# Mutating a minibinder against a Nitrosospira KfrB domain-containing protein

Target, a KfrB domain-containing protein from Nitrosospira: MSQDTAPKKQRILVMNGQRLIQTDEDGKWVTQKVGKAGSLKPGIYAAYMATDADKALQHTGIVFHIDERYVYLQEPHGNTRHPLKAFDAVPENGKTICITYEAGRALTTAVVLSPTHKLTR

Starting binder: SSEEEIKIAIYKMQKFHERIVRNNALTDESIAKYLRMMEIYQKIYATKDEAEKRRLLAELRRVINQ

The predicted pose of the binder on its target:
């Protein structure tokens, strides 16, 4: 389709009440957009490291970025991206949510953190 | 076990991140170090090959201790 077949790496820095959307431009990180942090905690959120969510699994984490294609979630084991069109209601940046999939649709719930760490498989 | 070593590495990685955020030390160098740790961890989590996992874990530990 376009010459964006190798999209530039994107990361989000949250600091000083601001959300900095940055891209890697030839080895240098350049801030492309500055927004308000809102409820997103200060930190480093690497959208470019997000992997496609395994729809067979339950995904619990913090929503840190939303673009025209994906909702990005920071999970304990790494960042995942979830197709935006799978959601009936778009999640909000800064919220901790649980995402499960049913018939290709993303269902979100408020987080009730479980202390269990046992594998289900 | 490698699972226990991985949990310790994750804890140290998270503590490093918390320190640089809390101390307002988000420099190019500290961010690059953190993202290198995250990159290695993501590979550890994704691989099924135990030999590769052990190699990656050793590298992650080296980066943490730099």
């Amino acid at each position: 389709m376009s010459q964006d077949t190798a999209p530039k790496k994107q990361r989000i820095l949250v600091m000083n009440g601001q959300r900095l959307i940055q891209t890697d431009e030839d080895g240098k990180w350049v801030t492309q957009k500055v927004g308000k942090a809102g409820s997103l905690k200060p930190g480093i959120y690497a959208a470019y490291m997000a992997t496609d969510a395994d729809k067979a699994l339950q995904h619990t984490g913090i929503v840190f970025h939303i673009d025209e294609r994906y909702v990005y979630l920071q999970e304990p084991h790494g960042n995942t991206r979830h197709p935006l069109k799978a959601f009936d209601a778009v999640p909000e940046n800064g919220k901790t949510i649980c995402i499960t999939y049913e018939a290709g649709r993303a269902l979100t719930t408020a987080v009730v953190l479980s202390p269990t760490h046992k594998l289900t498989r | 076990s490698s699972e226990e070593e991985i949990k310790i590495a994750i804890y140290k990685m998270q503590k490093f991140h918390e320190r640089i955020v809390r101390n307002n030390a988000l420099t190019d160098e500290s961010i690059a170090k953190y993202l290198r740790m995250m990159e290695i961890y993501q590979k550890i989590y994704a691989t099924k090959d135990e030999a590769e996992k052990r190699r990656l874990l050793a590298e992650l530990r080296r980066v943490i201790n730099q």

All structures and binding outcomes here are computed predictions, and none is an experimental measurement.

## Round 1: p.Val21Glu

The mutation p.Val21Glu, in the binder's first helix, makes predicted binding much weaker than in the starting design. Val21 rests against target Pro42, whereas the glutamate variant cannot be placed reliably on the target. A proline ring offers a charge no partner, so this spot probably needs a nonpolar side chain. The starting design remains the running best.

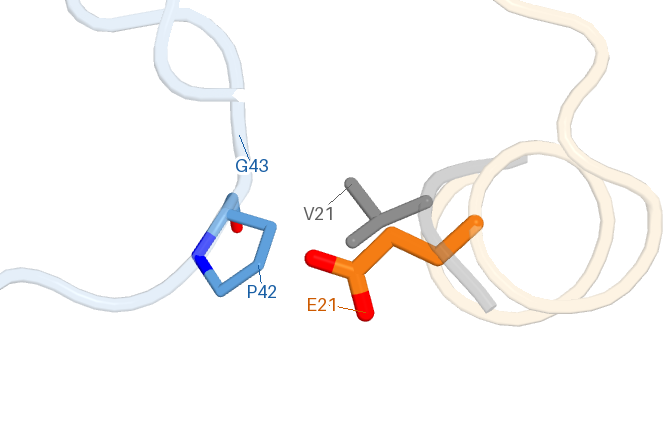
Binder p.Val21Glu, with the old side chain in gray, the new one in orange, and target Pro42 and Gly43 in blue. Only one of the repeated predictions is pictured each time, with dashes for its possible hydrogen bonds; some don't hold up in repeat predictions, and the text doesn't count them.

## Round 2: p.Gln42Ile

In the second helix, p.Gln42Ile is computed to be highly unfavorable. Gln42 lies against target Met49 and hydrogen-bonds to its backbone. Isoleucine has no polar side-chain group to make that bond, which may be why no dependable binding arrangement emerges.

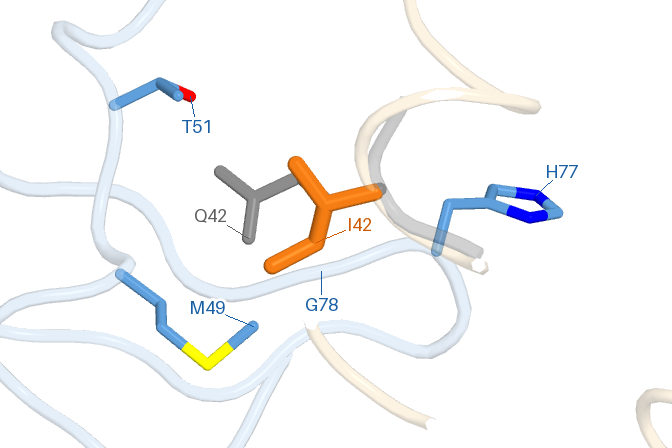
Binder p.Gln42Ile, laid onto the earlier pose, with target Met49, Thr51, His77 and Gly78.

## Round 3: p.His17Met

The first-helix variant p.His17Met is a far poorer predicted binder. His17 sits against target Gly43 and Ile44 and hydrogen-bonds to the Ile44 backbone. With methionine the binder's placement becomes uncertain, suggesting that hydrophobic bulk cannot substitute for this polar link.

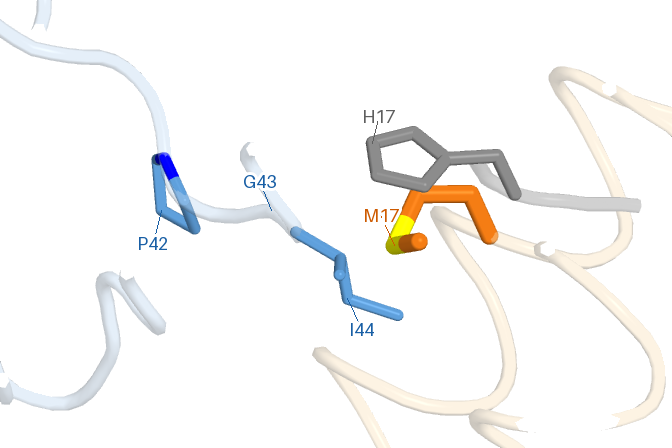
Binder p.His17Met beside target Pro42, Gly43 and Ile44.

## Round 4: p.Leu26Ile

Predicted binding is weaker with p.Leu26Ile, in the loop between the binder's helices. Leucine touches target Met15 and Ile44, but isoleucine keeps only Met15. The two side chains are isomers, so shape is the likely cause: branching nearer the backbone seems to leave Ile44 out of reach.

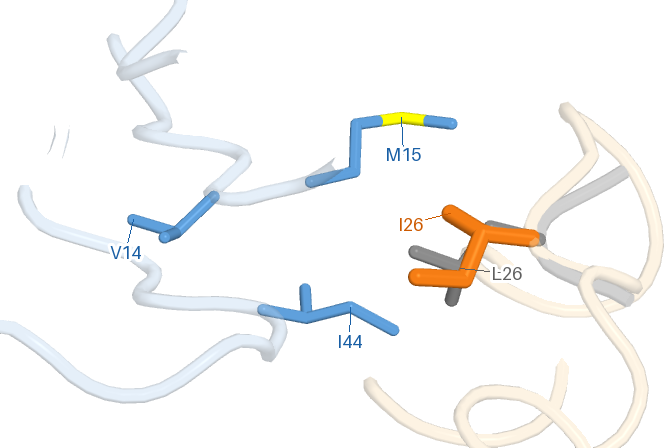
Binder p.Leu26Ile with target Val14, Met15 and Ile44.

## Round 5: p.Ile31Met

The second-helix mutation p.Ile31Met sharply weakens predicted binding. Ile31 nestles against Leu13 and Ile44 on the target's strands, while the methionine variant finds no convincing fit. Both residues are hydrophobic, so this patch may prefer a compact, branched side chain to a long, flexible one.

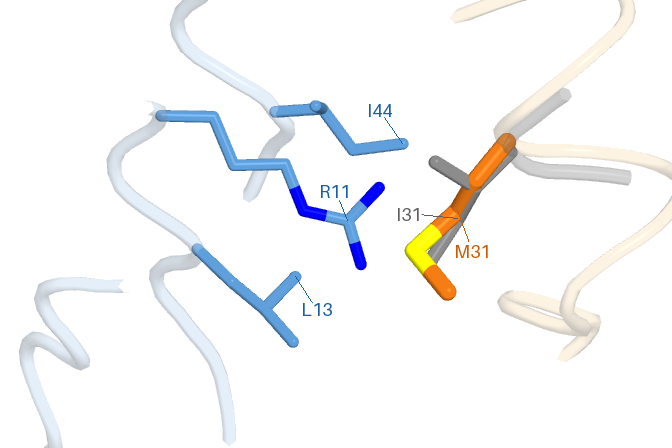
Binder p.Ile31Met near target Arg11, Leu13 and Ile44.

## Round 6: p.Asp28Glu

Early in the second helix, p.Asp28Glu is computed to be favorable. Asp28 has no persistent partner on the target, but Glu28 forms a salt bridge with target Arg11. The extra methylene group presumably brings the same negative charge within range. This variant becomes the running best.

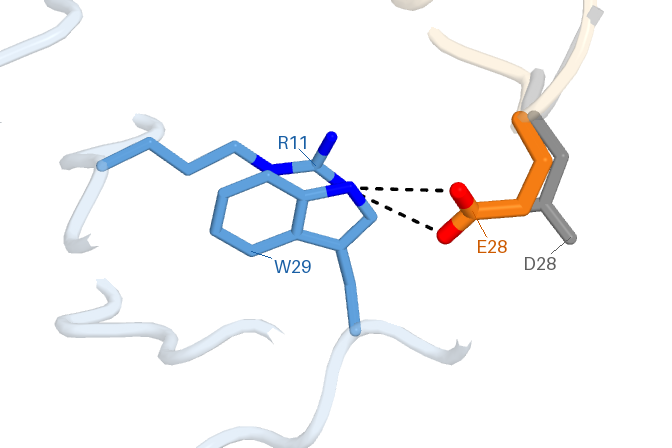
Binder p.Asp28Glu with target Arg11 and Trp29.

## Round 7: p.Leu35Val

Adding p.Leu35Val to the running best gives a much poorer predicted binder. From the second helix, Leu35 leans on target Ile44; with valine, the complex is no longer well defined. Valine is shorter and less suited to helices, and either property could contribute.

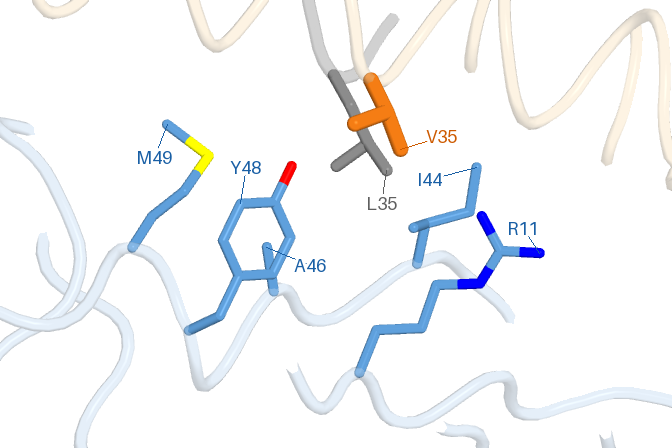
Binder p.Leu35Val with target Arg11, Ile44, Ala46, Tyr48 and Met49.

## Round 8: p.Tyr41Asp

Farther along the second helix, p.Tyr41Asp leaves predicted binding much weaker. Tyr41 lies against target His77 and hydrogen-bonds to it, whereas the aspartate variant has no trustworthy placement. Aspartate may be too short to reach this target loop, or its negative charge may be unwelcome there.

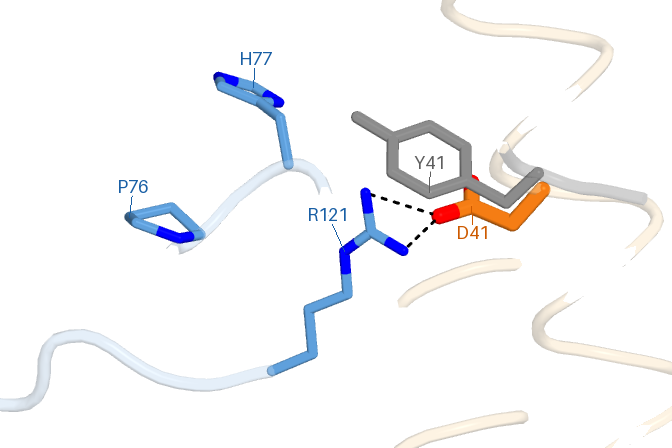
Binder p.Tyr41Asp beside target Pro76, His77 and Arg121.

## Round 9: p.Leu26Lys

The loop mutation p.Leu26Lys is computed to be strongly unfavorable. Lysine gives up leucine's contacts with target Met15 and Ile44 and finds no lasting replacement, probably because its charge suits that nonpolar surface poorly. The binder shifts, and its Tyr41 leaves target His77. Binder Ile6, Lys7 and Ala9 now meet target Thr60, Val111 and Pro76, respectively, without making up the loss.

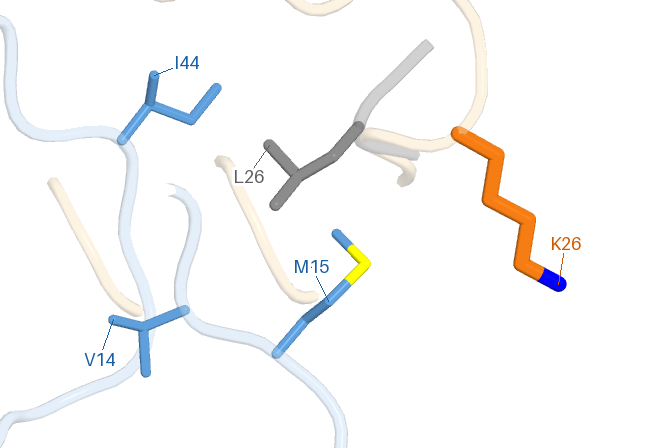
Binder p.Leu26Lys near target Val14, Met15 and Ile44.

## Round 10: p.Asn24Tyr

Also in the loop, p.Asn24Tyr yields a poorer predicted binder. Asn24 only grazes target Met15 and Asn16, and tyrosine brushes Asn16 alone. So small a change in contacts does not explain the decline.

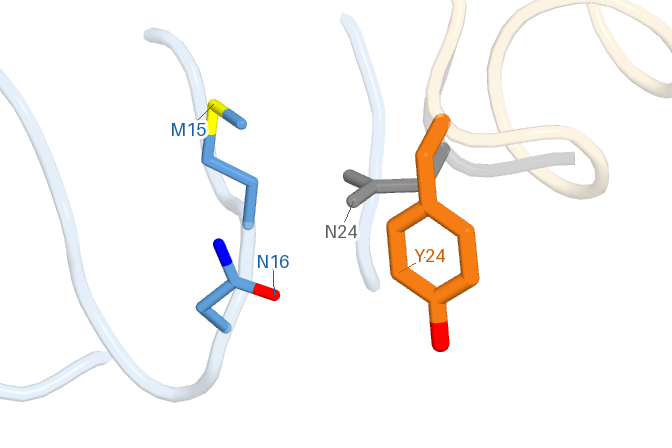
Binder p.Asn24Tyr with target Met15 and Asn16.

## Round 11: p.Gln42Leu

With p.Gln42Leu, predicted binding is far weaker. In the running best, Gln42 touches target Met49 and Gly78 and bonds to the Met49 backbone; the leucine variant cannot be positioned with confidence. Leucine suits helices better than isoleucine does, so their shared result points to the missing amide.

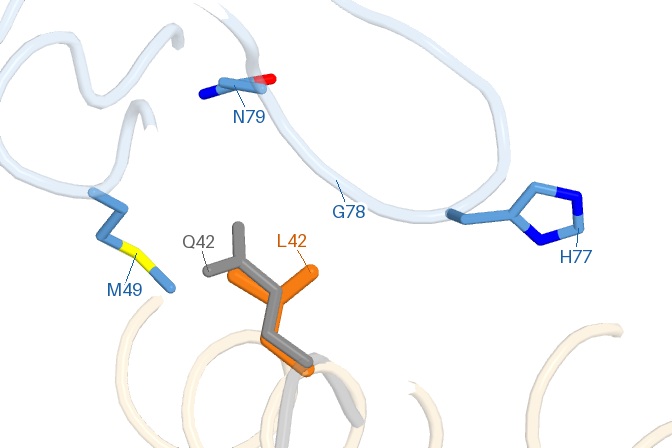
Binder p.Gln42Leu, laid onto the earlier pose, with target Met49, His77, Gly78 and Asn79.

## Round 12: p.Gln42Asn

At the same position, p.Gln42Asn is computed to be very unfavorable. Asparagine loses the backbone hydrogen bond and merely skims target Met49, His77 and Gly78. The binder moves, and its Tyr41 no longer bonds to target His77. An amide apparently serves here only when it has glutamine's reach.

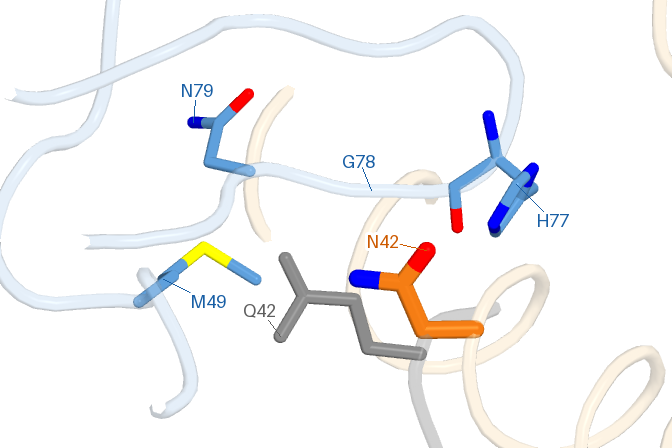
Binder p.Gln42Asn beside target Met49, His77, Gly78 and Asn79.

## Round 13: p.Tyr34Arg

The second-helix variant p.Tyr34Arg is a much poorer predicted binder. Tyrosine presses against target Ile44, which arginine scarcely meets. In the displaced complex, binder His17 loses its packing against target Gly43 and Ile44, and binder Leu26 also leaves Ile44. Binder Ile6 instead touches target Thr60, and binder Lys7 meets target Val111 and Leu113. The aromatic ring likely helps hold the cluster around Ile44 together.

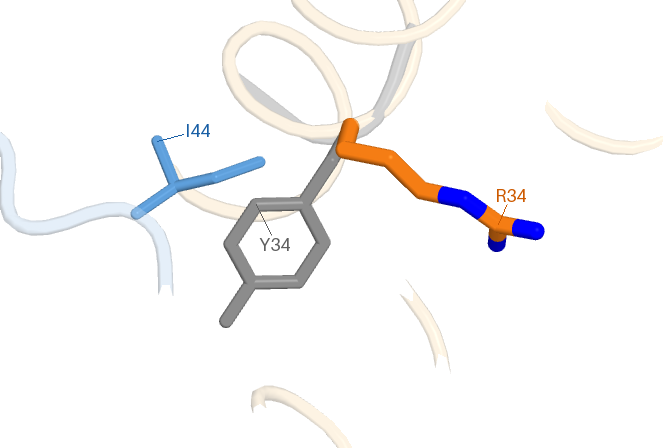
Binder p.Tyr34Arg next to target Ile44.

## Round 14: p.Tyr41Lys

Predicted binding is stronger with p.Tyr41Lys. Lysine trades tyrosine's contacts with target His77 for hydrogen bonds to the backbone of target Pro76 and Arg121. Meanwhile, binder Leu35 gains packing against target Met49 as binder Gln42 loses it. A long, positively charged donor plausibly suits backbone oxygens in a way that aspartate cannot. Lys41 joins Glu28 in the running best.

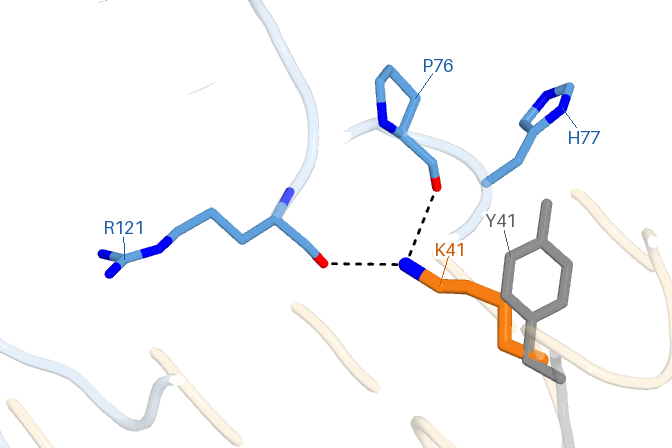
Binder p.Tyr41Lys with target Pro76, His77 and Arg121.

## Round 15: p.Leu26Asp

Back in the loop, p.Leu26Asp greatly weakens predicted binding. Aspartate stays against target Met15 but loses Ile44, the binder shifts, and its Ile31 parts from target Arg11. Taken with the lysine result, this suggests that position 26 tolerates neither sign of charge.

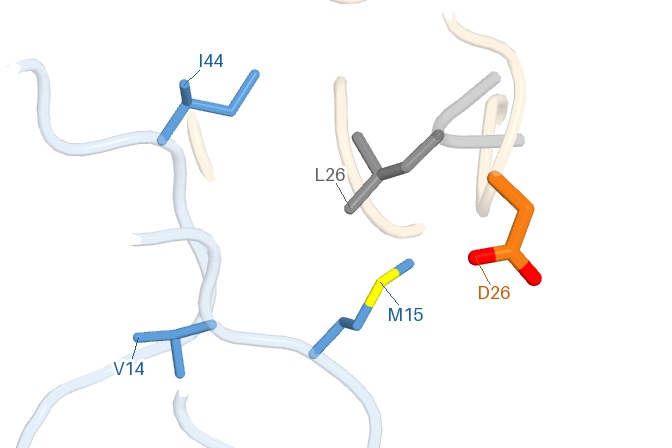
Binder p.Leu26Asp beside target Val14, Met15 and Ile44.

## Round 16: p.Leu26Phe

The mutation p.Leu26Phe produces a better predicted binder. Phenylalanine retains leucine's contacts with target Met15 and Ile44 and extends to Gly43, while binder Asn24 gains a hydrogen bond to target Asn16. A broad nonpolar ring probably covers this surface more fully, since glycine has no side chain to obstruct it. Phe26 is carried into the running best.

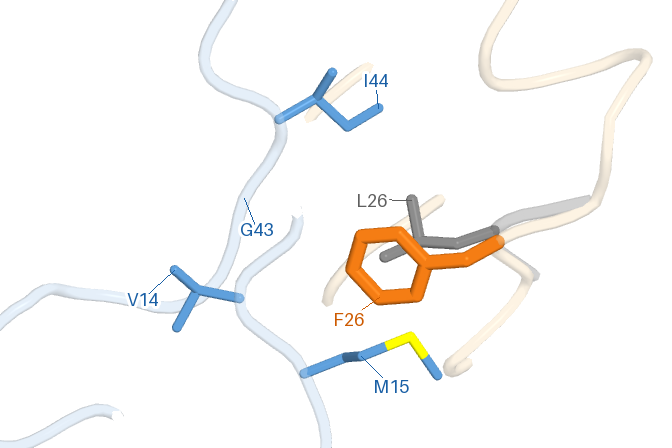
Binder p.Leu26Phe with target Val14, Met15, Gly43 and Ile44.

## Round 17: p.Ile31Val

Predicted binding is essentially unchanged by p.Ile31Val. Like isoleucine, valine contacts target Arg11, Leu13 and Ile44. Both branch at the beta carbon, as methionine does not, so that shape seems to matter more than isoleucine's extra carbon. The running best keeps Ile31.

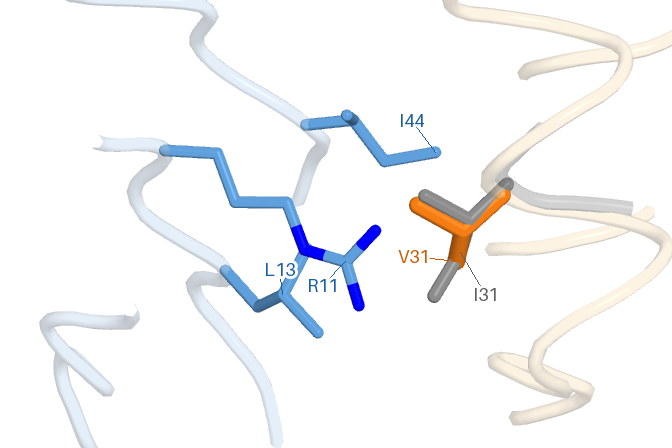
Binder p.Ile31Val near target Arg11, Leu13 and Ile44.

## Round 18: p.His17Gln

In the first helix, p.His17Gln is computed to be roughly neutral. Glutamine preserves the contact with target Gly43 and the hydrogen bond to the Ile44 backbone. Packing against Ile44 is lost, as is the bond from binder Asn24 to target Asn16. Set beside methionine, this suggests that the backbone bond is what counts at position 17. His17 stays.

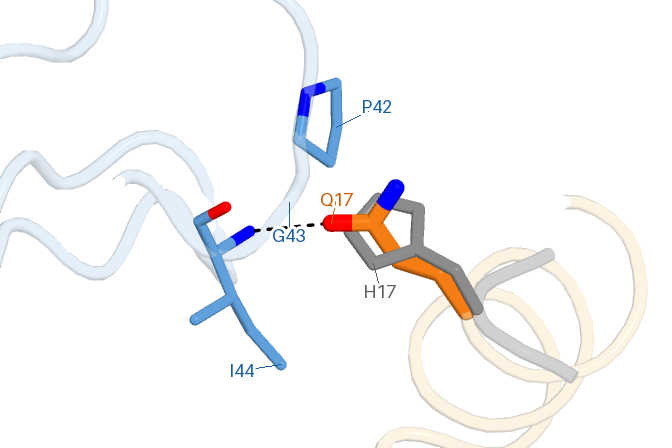
Binder p.His17Gln with target Pro42, Gly43 and Ile44.

## The overall best design

The best design carries p.Asp28Glu/p.Tyr41Lys/p.Leu26Phe. It is a far better predicted binder than the start, and its interface is modelled with confidence.

Final sequence: SSEEEIKIAIYKMQKFHERIVRNNAFTEESIAKYLRMMEIKQKIYATKDEAEKRRLLAELRRVINQ

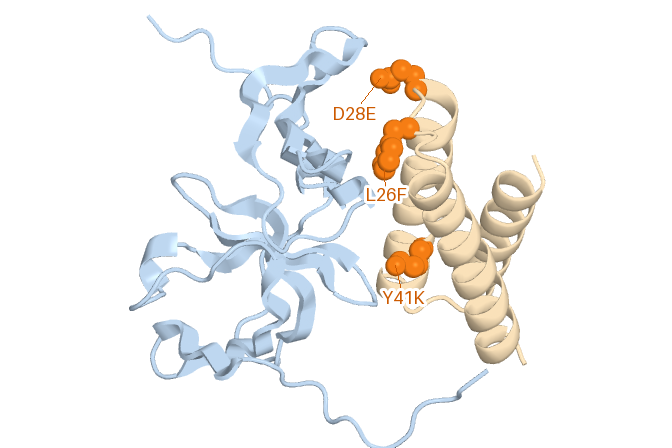
The whole final complex, with the target in pale blue, the binder in pale orange, and side chains that differ from the start as orange spheres.

## What this target wants from a binder

The predictions favor a nonpolar cluster around target Ile44. The binder supplies it with phenylalanine at 26, isoleucine or valine at 31, tyrosine at 34 and leucine at 35, while its Val21 covers target Pro42. Binder Met38 and Glu39 also touch target Met49, and binder Tyr45 touches target His77, though these positions are untested.

Around the cluster, the predictions favor polar side chains with enough reach, often to the target's backbone. Histidine or glutamine at binder position 17 bonds to the backbone of Ile44, lysine at 41 to that of Pro76, and glutamine at 42 to that of Met49 and Asn79. Glutamate at 28 pairs with target Arg11, and asparagine at 24 with target Asn16.

Mutations to avoid, by these predictions, put charge on the binder's nonpolar positions 21, 26 and 34, or replace its hydrogen-bonding groups at 17 and 42 with nonpolar ones. Aspartate at 41 and tyrosine at 24 are also disfavored. Even similar chemistry is no guarantee: isoleucine at 26, methionine at 31, valine at 35 and asparagine at 42 all weaken predicted binding, so length and branching deserve as much attention as polarity.